Biochemist: Which surface of the target, ribosomal-protein-S18p-alanine acetyltransferase from Hyphomicrobiales, does this 74-residue minibinder cover?

Target: MIFDRLWRPPSDAHVIPLRPDHARAMAALHAEAFARPWSAADLEAMTIDPMIVGDGLFLGRDRQPSGFALSRAVLDEAEILTVVIARRHHGKGFGKTLLAAHLGRVMARGVTDIFLEVEEGNRPAIALYEAFDFLHTGRRESYYVKTDGRRVAAQLMRRSSS

Starting binder: SSRRLLDSVERRLPEARAELAEARAEAEREGTPEVLARVAELEAAIEEYEELQRYFARLPERFGPKFLGEPSRQ

Predicted complex (target, then binder):
């Protein structure tokens, strides 16, 4: 509801809770996006963890996700652990589609405060989070390791429902 | 990371224990159904917090890495 007047979801995209049989596709997506990717075994364990909210973005009739989001929700707080969209599908509004549904499910758990950490230079991700009312709250230096070995800062962001 | 969530649980646990001590003292003076229900609620909440502490103690370090998403652009 609160996010739908800011964007229009693509007609073929839909968001479904993740299952353990999605873990291999999730691992491939994560490895495409991050220098230190999670294994399929670790991702499978997350899909059955009761503290994890996991959502997959599915296109058309695909049975495997083209993007996914994972958050850990504890009491009234949550942390977004990762948000990934297949690189070939960037620039099509799928991040908004995925995050709108995912935040709705996180908040349905009774979560009122959501936190995340994002690479300082990742302007598309930061803009997306700002569109969902995340605000900057701090910065951590030398936080992310790039493929060339450099370390870059993280922006800390928070969204509150109250 | 999960460190923030653990810190939140650890901050709330002493507060719940203090409330339980107060509720138990009241129950000894006058054990109304309402006071006894409050004692039970606090005991259950403390058990939940302690279970969460054990959950975080069992997590491997690799589940708390620093990550970025690459969401689609408008």
């Amino acid at each position: 509801m609160i996010f739908d007047r800011l964007w229009r979801p693509p007609s073929d995209a839909h968001v479904i809770p993740l299952r353990p049989d999605h873990a291999r596709a999730m691992a491939a997506l994560h490895a495409e996006a991050f220098a230190r990717p999670w294994s399929a075994a670790d991702l499978e364990a997350m899909t059955i963890d009761p503290m994890i909210v996991g959502d997959g973005l599915f296109l058309g009739r695909d049975r495997q996700p083209s993007g996914f989001a994972l958050s850990r929700a504890v009491l009234d707080e949550a942390e977004i652990l990762t948000v990934v969209i297949a690189r070939r599908h960037h620039g099509k509004g799928f991040g908004k589609t995925l995050l709108a549904a995912h935040l709705g499910r996180v908040m349905a758990r009774g979560v009122t405060d959501i936190f995340l950490e994002v690479e300082e230079g990742n302007r598309p991700a930061i803009a997306l989070y700002e569109a969902f009312d995340f605000l900057h709250t701090g910065r951590r230096e030398s936080y992310y390791v790039k493929t060339d070995g450099r370390r870059v800062a993280a922006q800390l962001m928070r969204r509150s429902s109250s | 990371s999960s460190r923030r969530l653990l810190d939140s649980v650890e901050r709330r646990l002493p507060e719940a224990r203090a409330e339980l001590a107060e509720a138990r003292a009241e129950a000894e003076r006058e054990g109304t159904p309402e006071v006894l229900a409050r004692v039970a609620e606090l005991e259950a909440a403390i058990e939940e917090y302690e279970e969460l502490q054990r959950y975080f103690a069992r997590l491997p370090e690799r589940f708390g890495p620093k990550f970025l998403g690459e969401p689609s652009r408008q």

Structural biologist: Its two helices cover a patch of strands and loops where hydrophobic side chains lie among acidic ones and an arginine. Its tail loop reaches nearby aromatic residues. All structures and outcomes here are computed, not measured.

Biochemist: In helix 2, Leu52 touches target Met51, Val74 and Leu75, and Phe56 touches target Arg72 and Val74. Does L52I with F56Q give the target a stronger partner than the start?

Structural biologist: No, a weaker one is predicted. No reliable pose emerges, but reshaping one hydrophobic side chain and making the other polar may spoil their fit around target Val74.

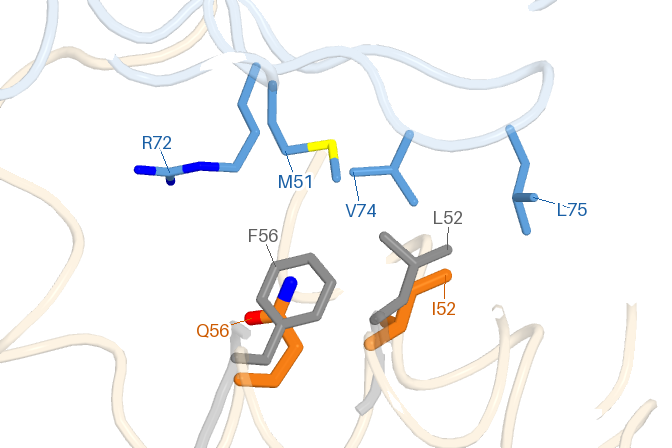
L52I and F56Q overlaid on the earlier pose, with old side chains gray, new ones orange, and target Met51, Arg72, Val74 and Leu75 blue. The close-ups each come from a single predicted structure, whose polar contacts are dashed; the text counts only contacts that most of the models share.

Biochemist: Suppose the start acquires F56V, at that same ring, and F67E, where the tail rests on target Trp38. Which way would binding move?

Structural biologist: Sharply downward, the prediction says, with no dependable pose. Losing two aromatic contacts could explain it, though their effects can't be separated.

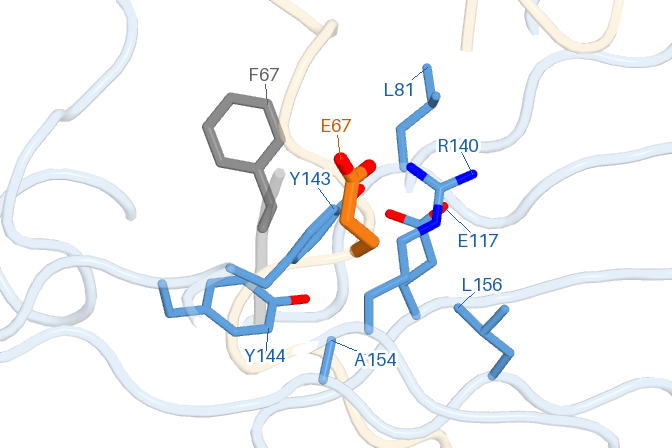
F67E overlaid on the earlier pose, with target Leu81, Glu117, Arg140 and Tyr144.

Biochemist: Phe63 in helix 2 lies against target Asp42 and Met46. Is F63Y, with F67Y at the tail's contact with target Trp38, an upgrade?

Structural biologist: Yes, a predicted upgrade, and it becomes the current lead. The binder shifts, leaving Tyr63 grazing target Arg72 and Tyr67 without a steady partner, while binder Tyr55 gains packing against that arginine. These contacts don't clearly explain the gain.

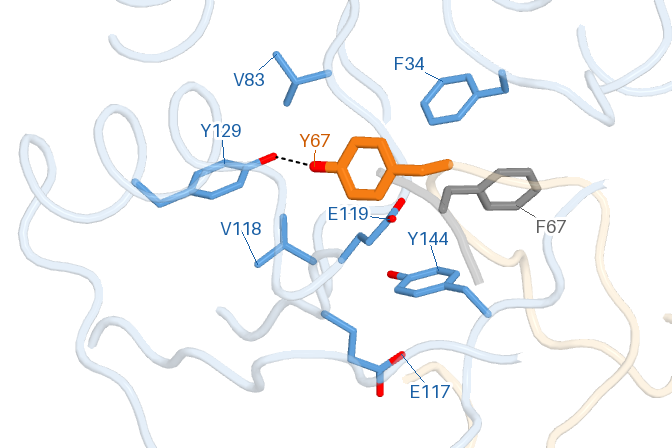
F67Y, with target Phe34, Val83, Glu117 and Tyr129.

Biochemist: How does binding shift with L52E, at the leucine on the target's hydrophobic patch, and Y67E, at that unpartnered tyrosine?

Structural biologist: Predicted binding shifts far downward, and the pose is uncertain. Burying a carboxylate among hydrophobic groups is probably costly, and nearby target acids may repel both new charges.

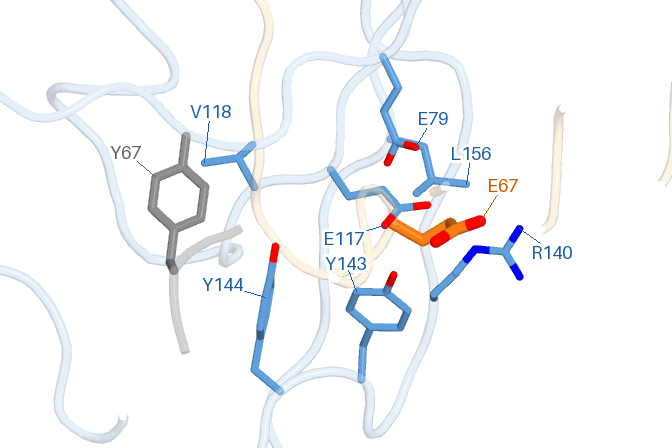
Y67E overlaid on the earlier pose, with target Glu79, Glu117, Arg140 and Tyr144.

Biochemist: Ser8 in helix 1 hydrogen-bonds to target Glu77, while the tail's Lys66 now has no lasting contact. Do S8K and K66D make a stronger partner?

Structural biologist: No, an equivalent one by prediction, so neither is kept. In a shifted pose, Lys8 forms salt bridges with target Asp76 and Glu77, but other helix 1 contacts disappear, perhaps cancelling the benefit.

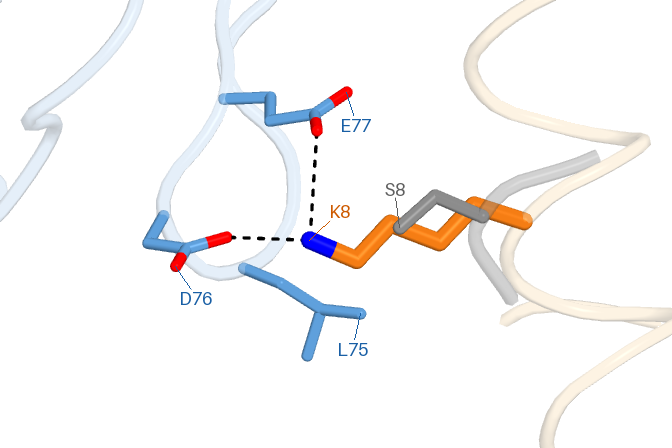
S8K, with target Leu75, Asp76 and Glu77.

Biochemist: Where would binding go with F56Y, at the ring against target Arg72 and Val74, and P65D, at a loop proline without steady contacts?

Structural biologist: Far downward in the prediction, with no trustworthy pose. The hydroxyl may fit poorly there, or the loop may need proline's rigidity.

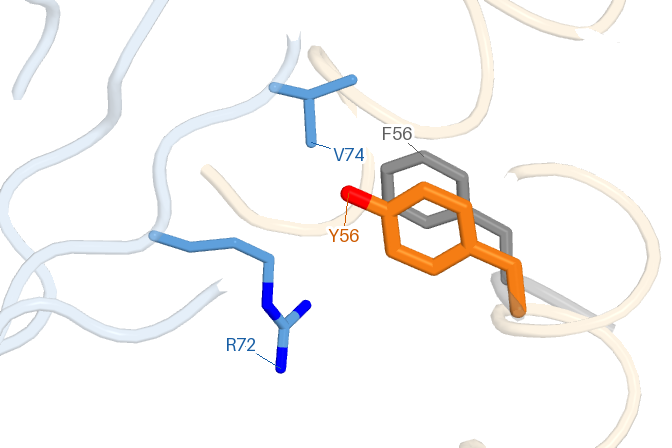
F56Y, with target Arg72 and Val74.

Biochemist: Binder Arg12 and Tyr49, one on each helix, both touch target Leu75, and the arginine pairs with target Asp76. Is R12A with Y49D an upgrade?

Structural biologist: No, a large predicted downgrade. The placement is unresolved, but the pair presumably uncovers that leucine and trades a salt bridge for repulsion.

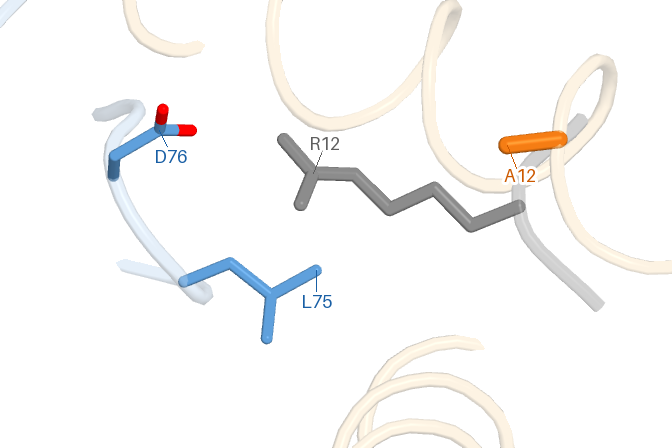
R12A overlaid on the earlier pose, with target Leu75 and Asp76.

Biochemist: Tyr55 in helix 2 hydrogen-bonds to target Asp49 and Arg72, and the tail's Glu70 brushes target Tyr143, Tyr144 and Val145. How does binding shift with Y55F and E70H?

Structural biologist: Computed binding drops steeply, without a reliable pose. Phenylalanine lacks the hydroxyl for those bonds, a plausible cause, though the histidine may contribute.

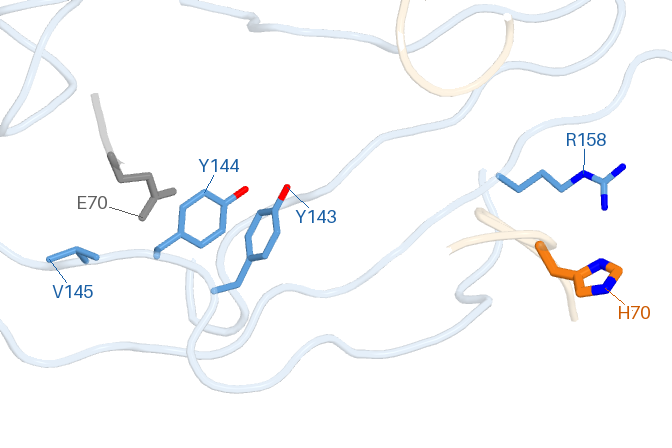
E70H overlaid on the earlier pose, with target Tyr143, Tyr144 and Val145.

Biochemist: Neither Gly69 nor Gln74 in the tail holds a steady contact. Do G69D and Q74N give the target a stronger partner?

Structural biologist: Yes, a stronger one is predicted, and it becomes the current lead. The pose shifts, and Asn74 hydrogen-bonds to target Tyr129 and the backbone of target Val83 and Glu117. Binder Asp69 stays free, while Arg12 gains a salt bridge to target Glu77. The shorter amide may anchor the tail, although this trial doesn't isolate it.

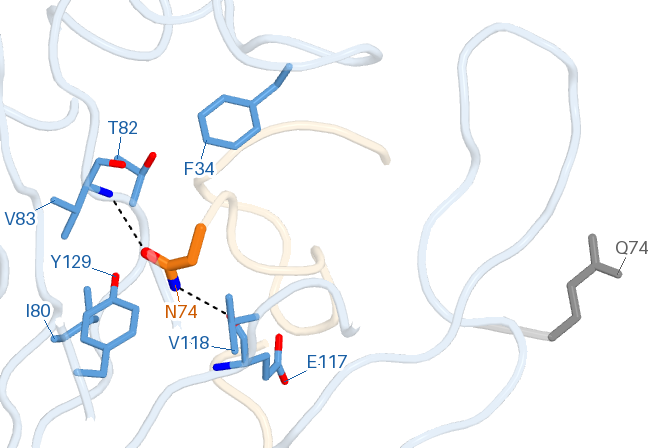
Q74N, with the old binder overlaid on the new pose, beside target Val83, Glu117, Val118 and Tyr129.

Biochemist: Ser2 in helix 1 hydrogen-bonds to target Arg72 and Glu79, and the tail's Pro71 rests on target Tyr143 and Tyr144. Which way would S2R with P71I move binding?

Structural biologist: Far downward, by prediction. The binder repositions, Arg2 only skims target Glu79, and Ile71 meets target Val83 instead of the tyrosines. Lost hydrogen bonds and a looser tail could both matter.

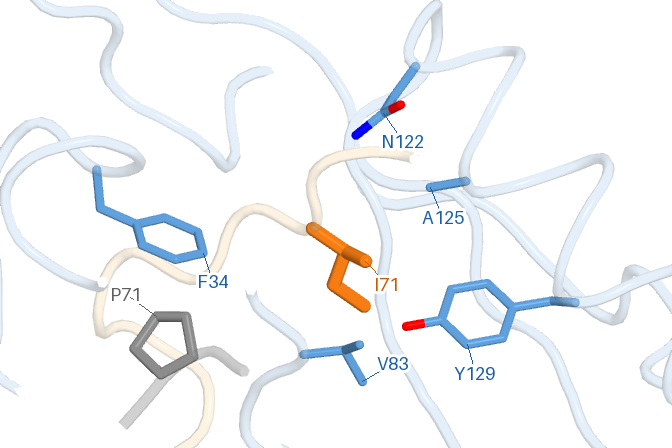
P71I, with the old binder overlaid on the new pose, beside target Phe34, Val83 and Tyr129.

Biochemist: Is S2T, at that same hydrogen-bonding serine, an upgrade when paired with R11K, at a helix 1 position with no regular partner?

Structural biologist: Yes, a computed upgrade, and both join the current lead. Thr2 keeps the bond to target Arg72, and Lys11 remains free. Binder Tyr67 now bonds to that arginine too, and binder Arg4 pairs with target Glu77. Threonine may suit the site by staying small and keeping a hydroxyl, but either substitution could be responsible.

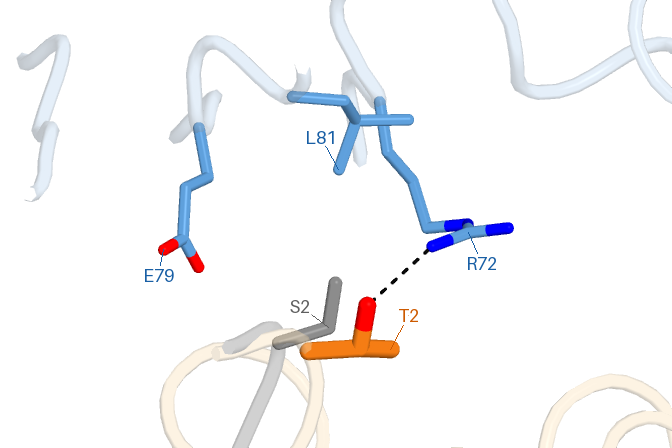
S2T, with target Arg72, Glu79 and Leu81.

Biochemist: In helix 2, Ala45 makes no steady contact, while Leu52 still covers target Met51, Val74 and Leu75. How does binding shift with A45G and L52F?

Structural biologist: It shifts downward in the prediction. Phe52 touches the same three residues, so the contacts don't explain it. The ring may fit less well, or glycine may destabilize the helix.

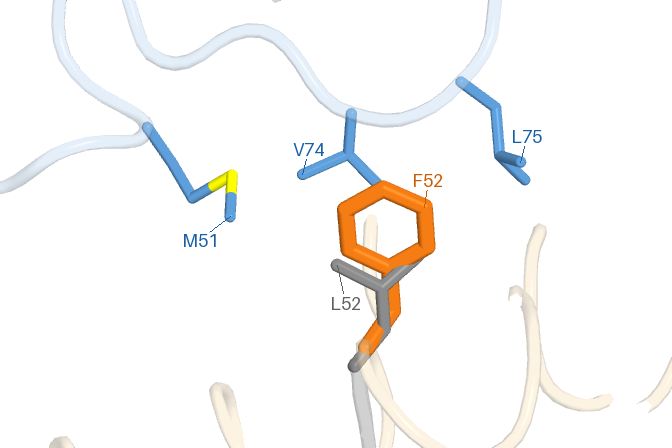
L52F, with target Met51, Val74 and Leu75.

Biochemist: Leu5 in helix 1 nestles against target Arg72, Glu77, Ala78 and Glu79, and Glu48 in helix 2 touches target Leu75. Do L5F and E48I make a stronger partner?

Structural biologist: No, a much weaker one is expected. Phe5 additionally reaches target Val74, but Ile48 hardly meets the leucine. Binder Ser8 loses its bond to target Glu77, and Tyr55 its packing against target Arg72, so the bulkier ring may be displacing its neighbours.

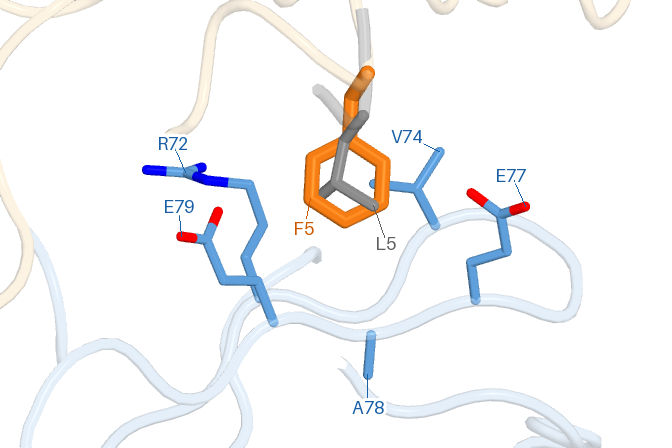
L5F, with target Arg72, Val74, Glu77, Ala78 and Glu79.

Biochemist: The tail's Glu70 grazes target Tyr143. Its Arg73 lies against target His30, Phe34, Arg36 and Trp38, with hydrogen bonds to target Arg36, Leu81 and Thr82. Where would E70Q with R73P take binding?

Structural biologist: Steeply downward, as modelled. Gln70 has no stable contact, and Pro73 keeps the aromatic contacts but loses those hydrogen bonds. Binder Ser72 also loses bonds. Proline lacks a backbone NH and restricts the chain, which probably disrupts this stretch.

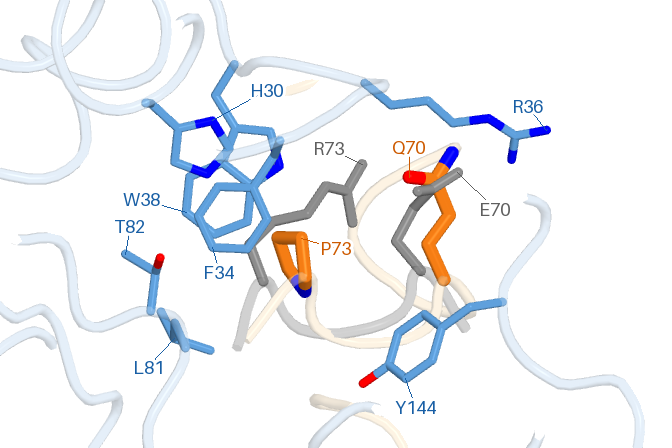
R73P and E70Q, with target His30, Phe34, Arg36, Trp38 and Leu81.

Biochemist: Is L5K with R12M an upgrade? They replace that nestled leucine and the arginine pairing with target Asp76 and Glu77.

Structural biologist: No, a severe predicted downgrade, with no convincing pose. Methionine cannot form those salt bridges, and lysine may pack poorly in the leucine's place despite the nearby acids.

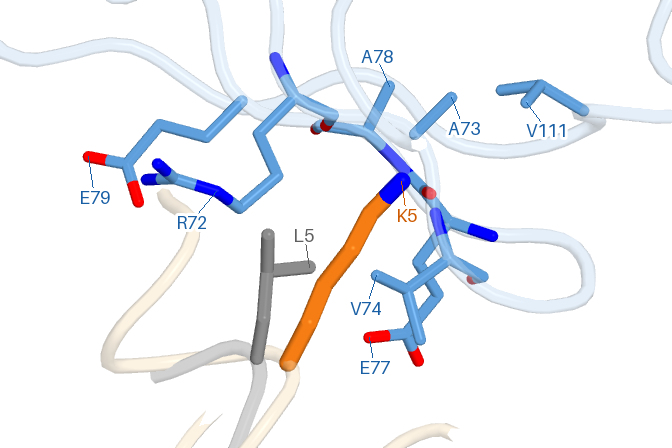
L5K overlaid on the earlier pose, with target Arg72, Val74, Glu77 and Glu79.

Biochemist: Arg4 in helix 1 pairs with target Glu77 and touches target Phe115. The tail's Ser72 touches target Leu81 and hydrogen-bonds to target Glu117 and Tyr144. How does binding shift with R4W and S72H?

Structural biologist: Predicted binding shifts downward. Trp4 keeps both neighbours but loses the salt bridge. The His72 side chain bonds to target Glu79 in place of serine's partners, and binder Asn74 loses its bond to target Val83. The new contacts apparently don't repay those losses.

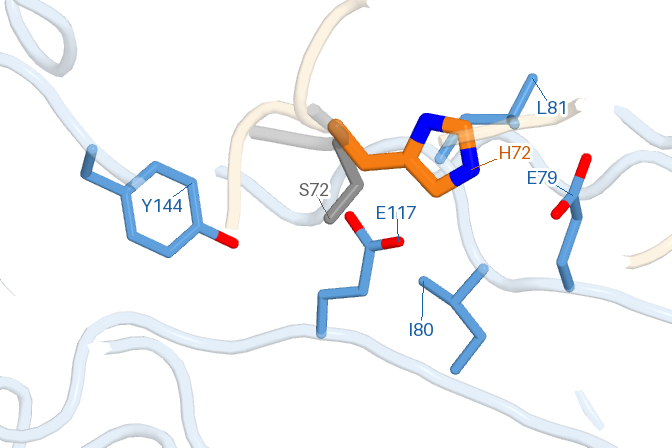
S72H, with target Glu79, Leu81, Glu117 and Tyr144.

Biochemist: The tail's Asp69 just brushes target Tyr143. Does D69Y, with S72M at that same serine, make a stronger partner?

Structural biologist: No, a far weaker one is predicted. Met72 lies against target Ile80 and Leu81 without serine's side-chain bonds. The pose shifts, binder Arg73 leaves target His30, and Tyr69 finds no steady partner. Both replacements of Ser72 suggest a site suited to a small hydroxyl side chain, though neither comes alone.

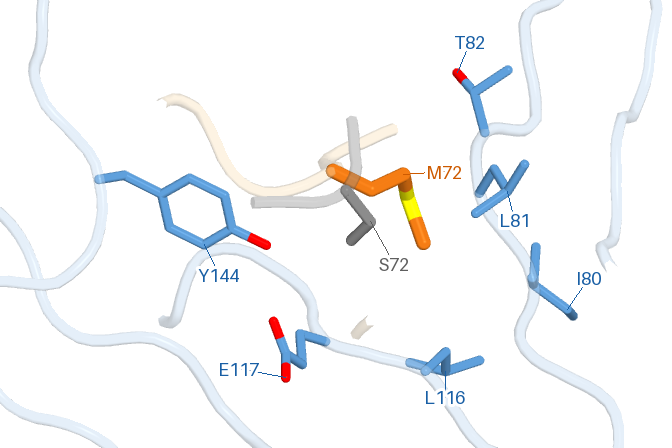
S72M, with target Ile80, Leu81, Glu117 and Tyr144.

Biochemist: Which design comes out best overall?

Structural biologist: The one carrying S2T, R11K, F63Y, F67Y, G69D and Q74N. It is predicted to bind far better than the start, with a confidently modelled interface.

Its sequence: STRRLLDSVEKRLPEARAELAEARAEAEREGTPEVLARVAELEAAIEEYEELQRYFARLPERYGPKYLDEPSRN

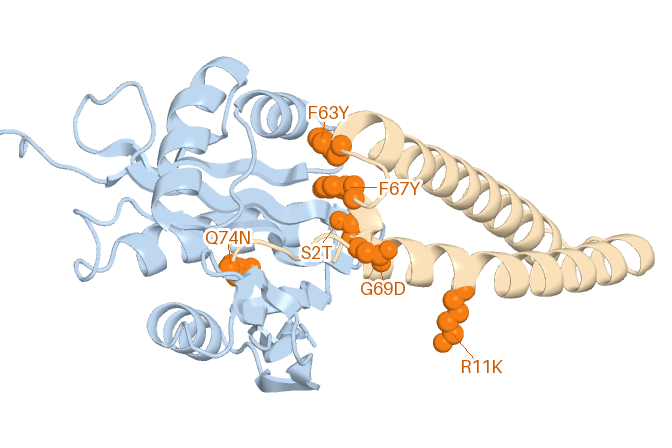
The final complex, with the target pale blue, the binder pale orange, and side chains that differ from the start as orange spheres.

Biochemist: So what does this target want from a binder?

Structural biologist: The substitutions come in pairs, so individual preferences are inferences. On helix 1, the predictions favor a small hydroxyl residue at position 2 for target Arg72, leucine at 5, and arginines at 4 and 12 facing the target's acidic Asp76 and Glu77 patch.

On helix 2, they favor Tyr49, Leu52 and Phe56 over the target's hydrophobic Met51, Val74 and Leu75. Binder Tyr55 supplies a hydroxyl for target Asp49 and Arg72, and binder Tyr63 covers target Asp42, Ala45 and Met46.

In the tail, they favor Tyr67 bonding to target Arg72, Pro71 against target Tyr143 and Tyr144, and a hydrogen-bonding end of Ser72, Arg73 and Asn74. They disfavor charge or extra bulk at binder positions 5 and 52, smaller or more polar replacements for Phe56, and large residues at 72 or proline at 73 that cost the tail its hydrogen bonds.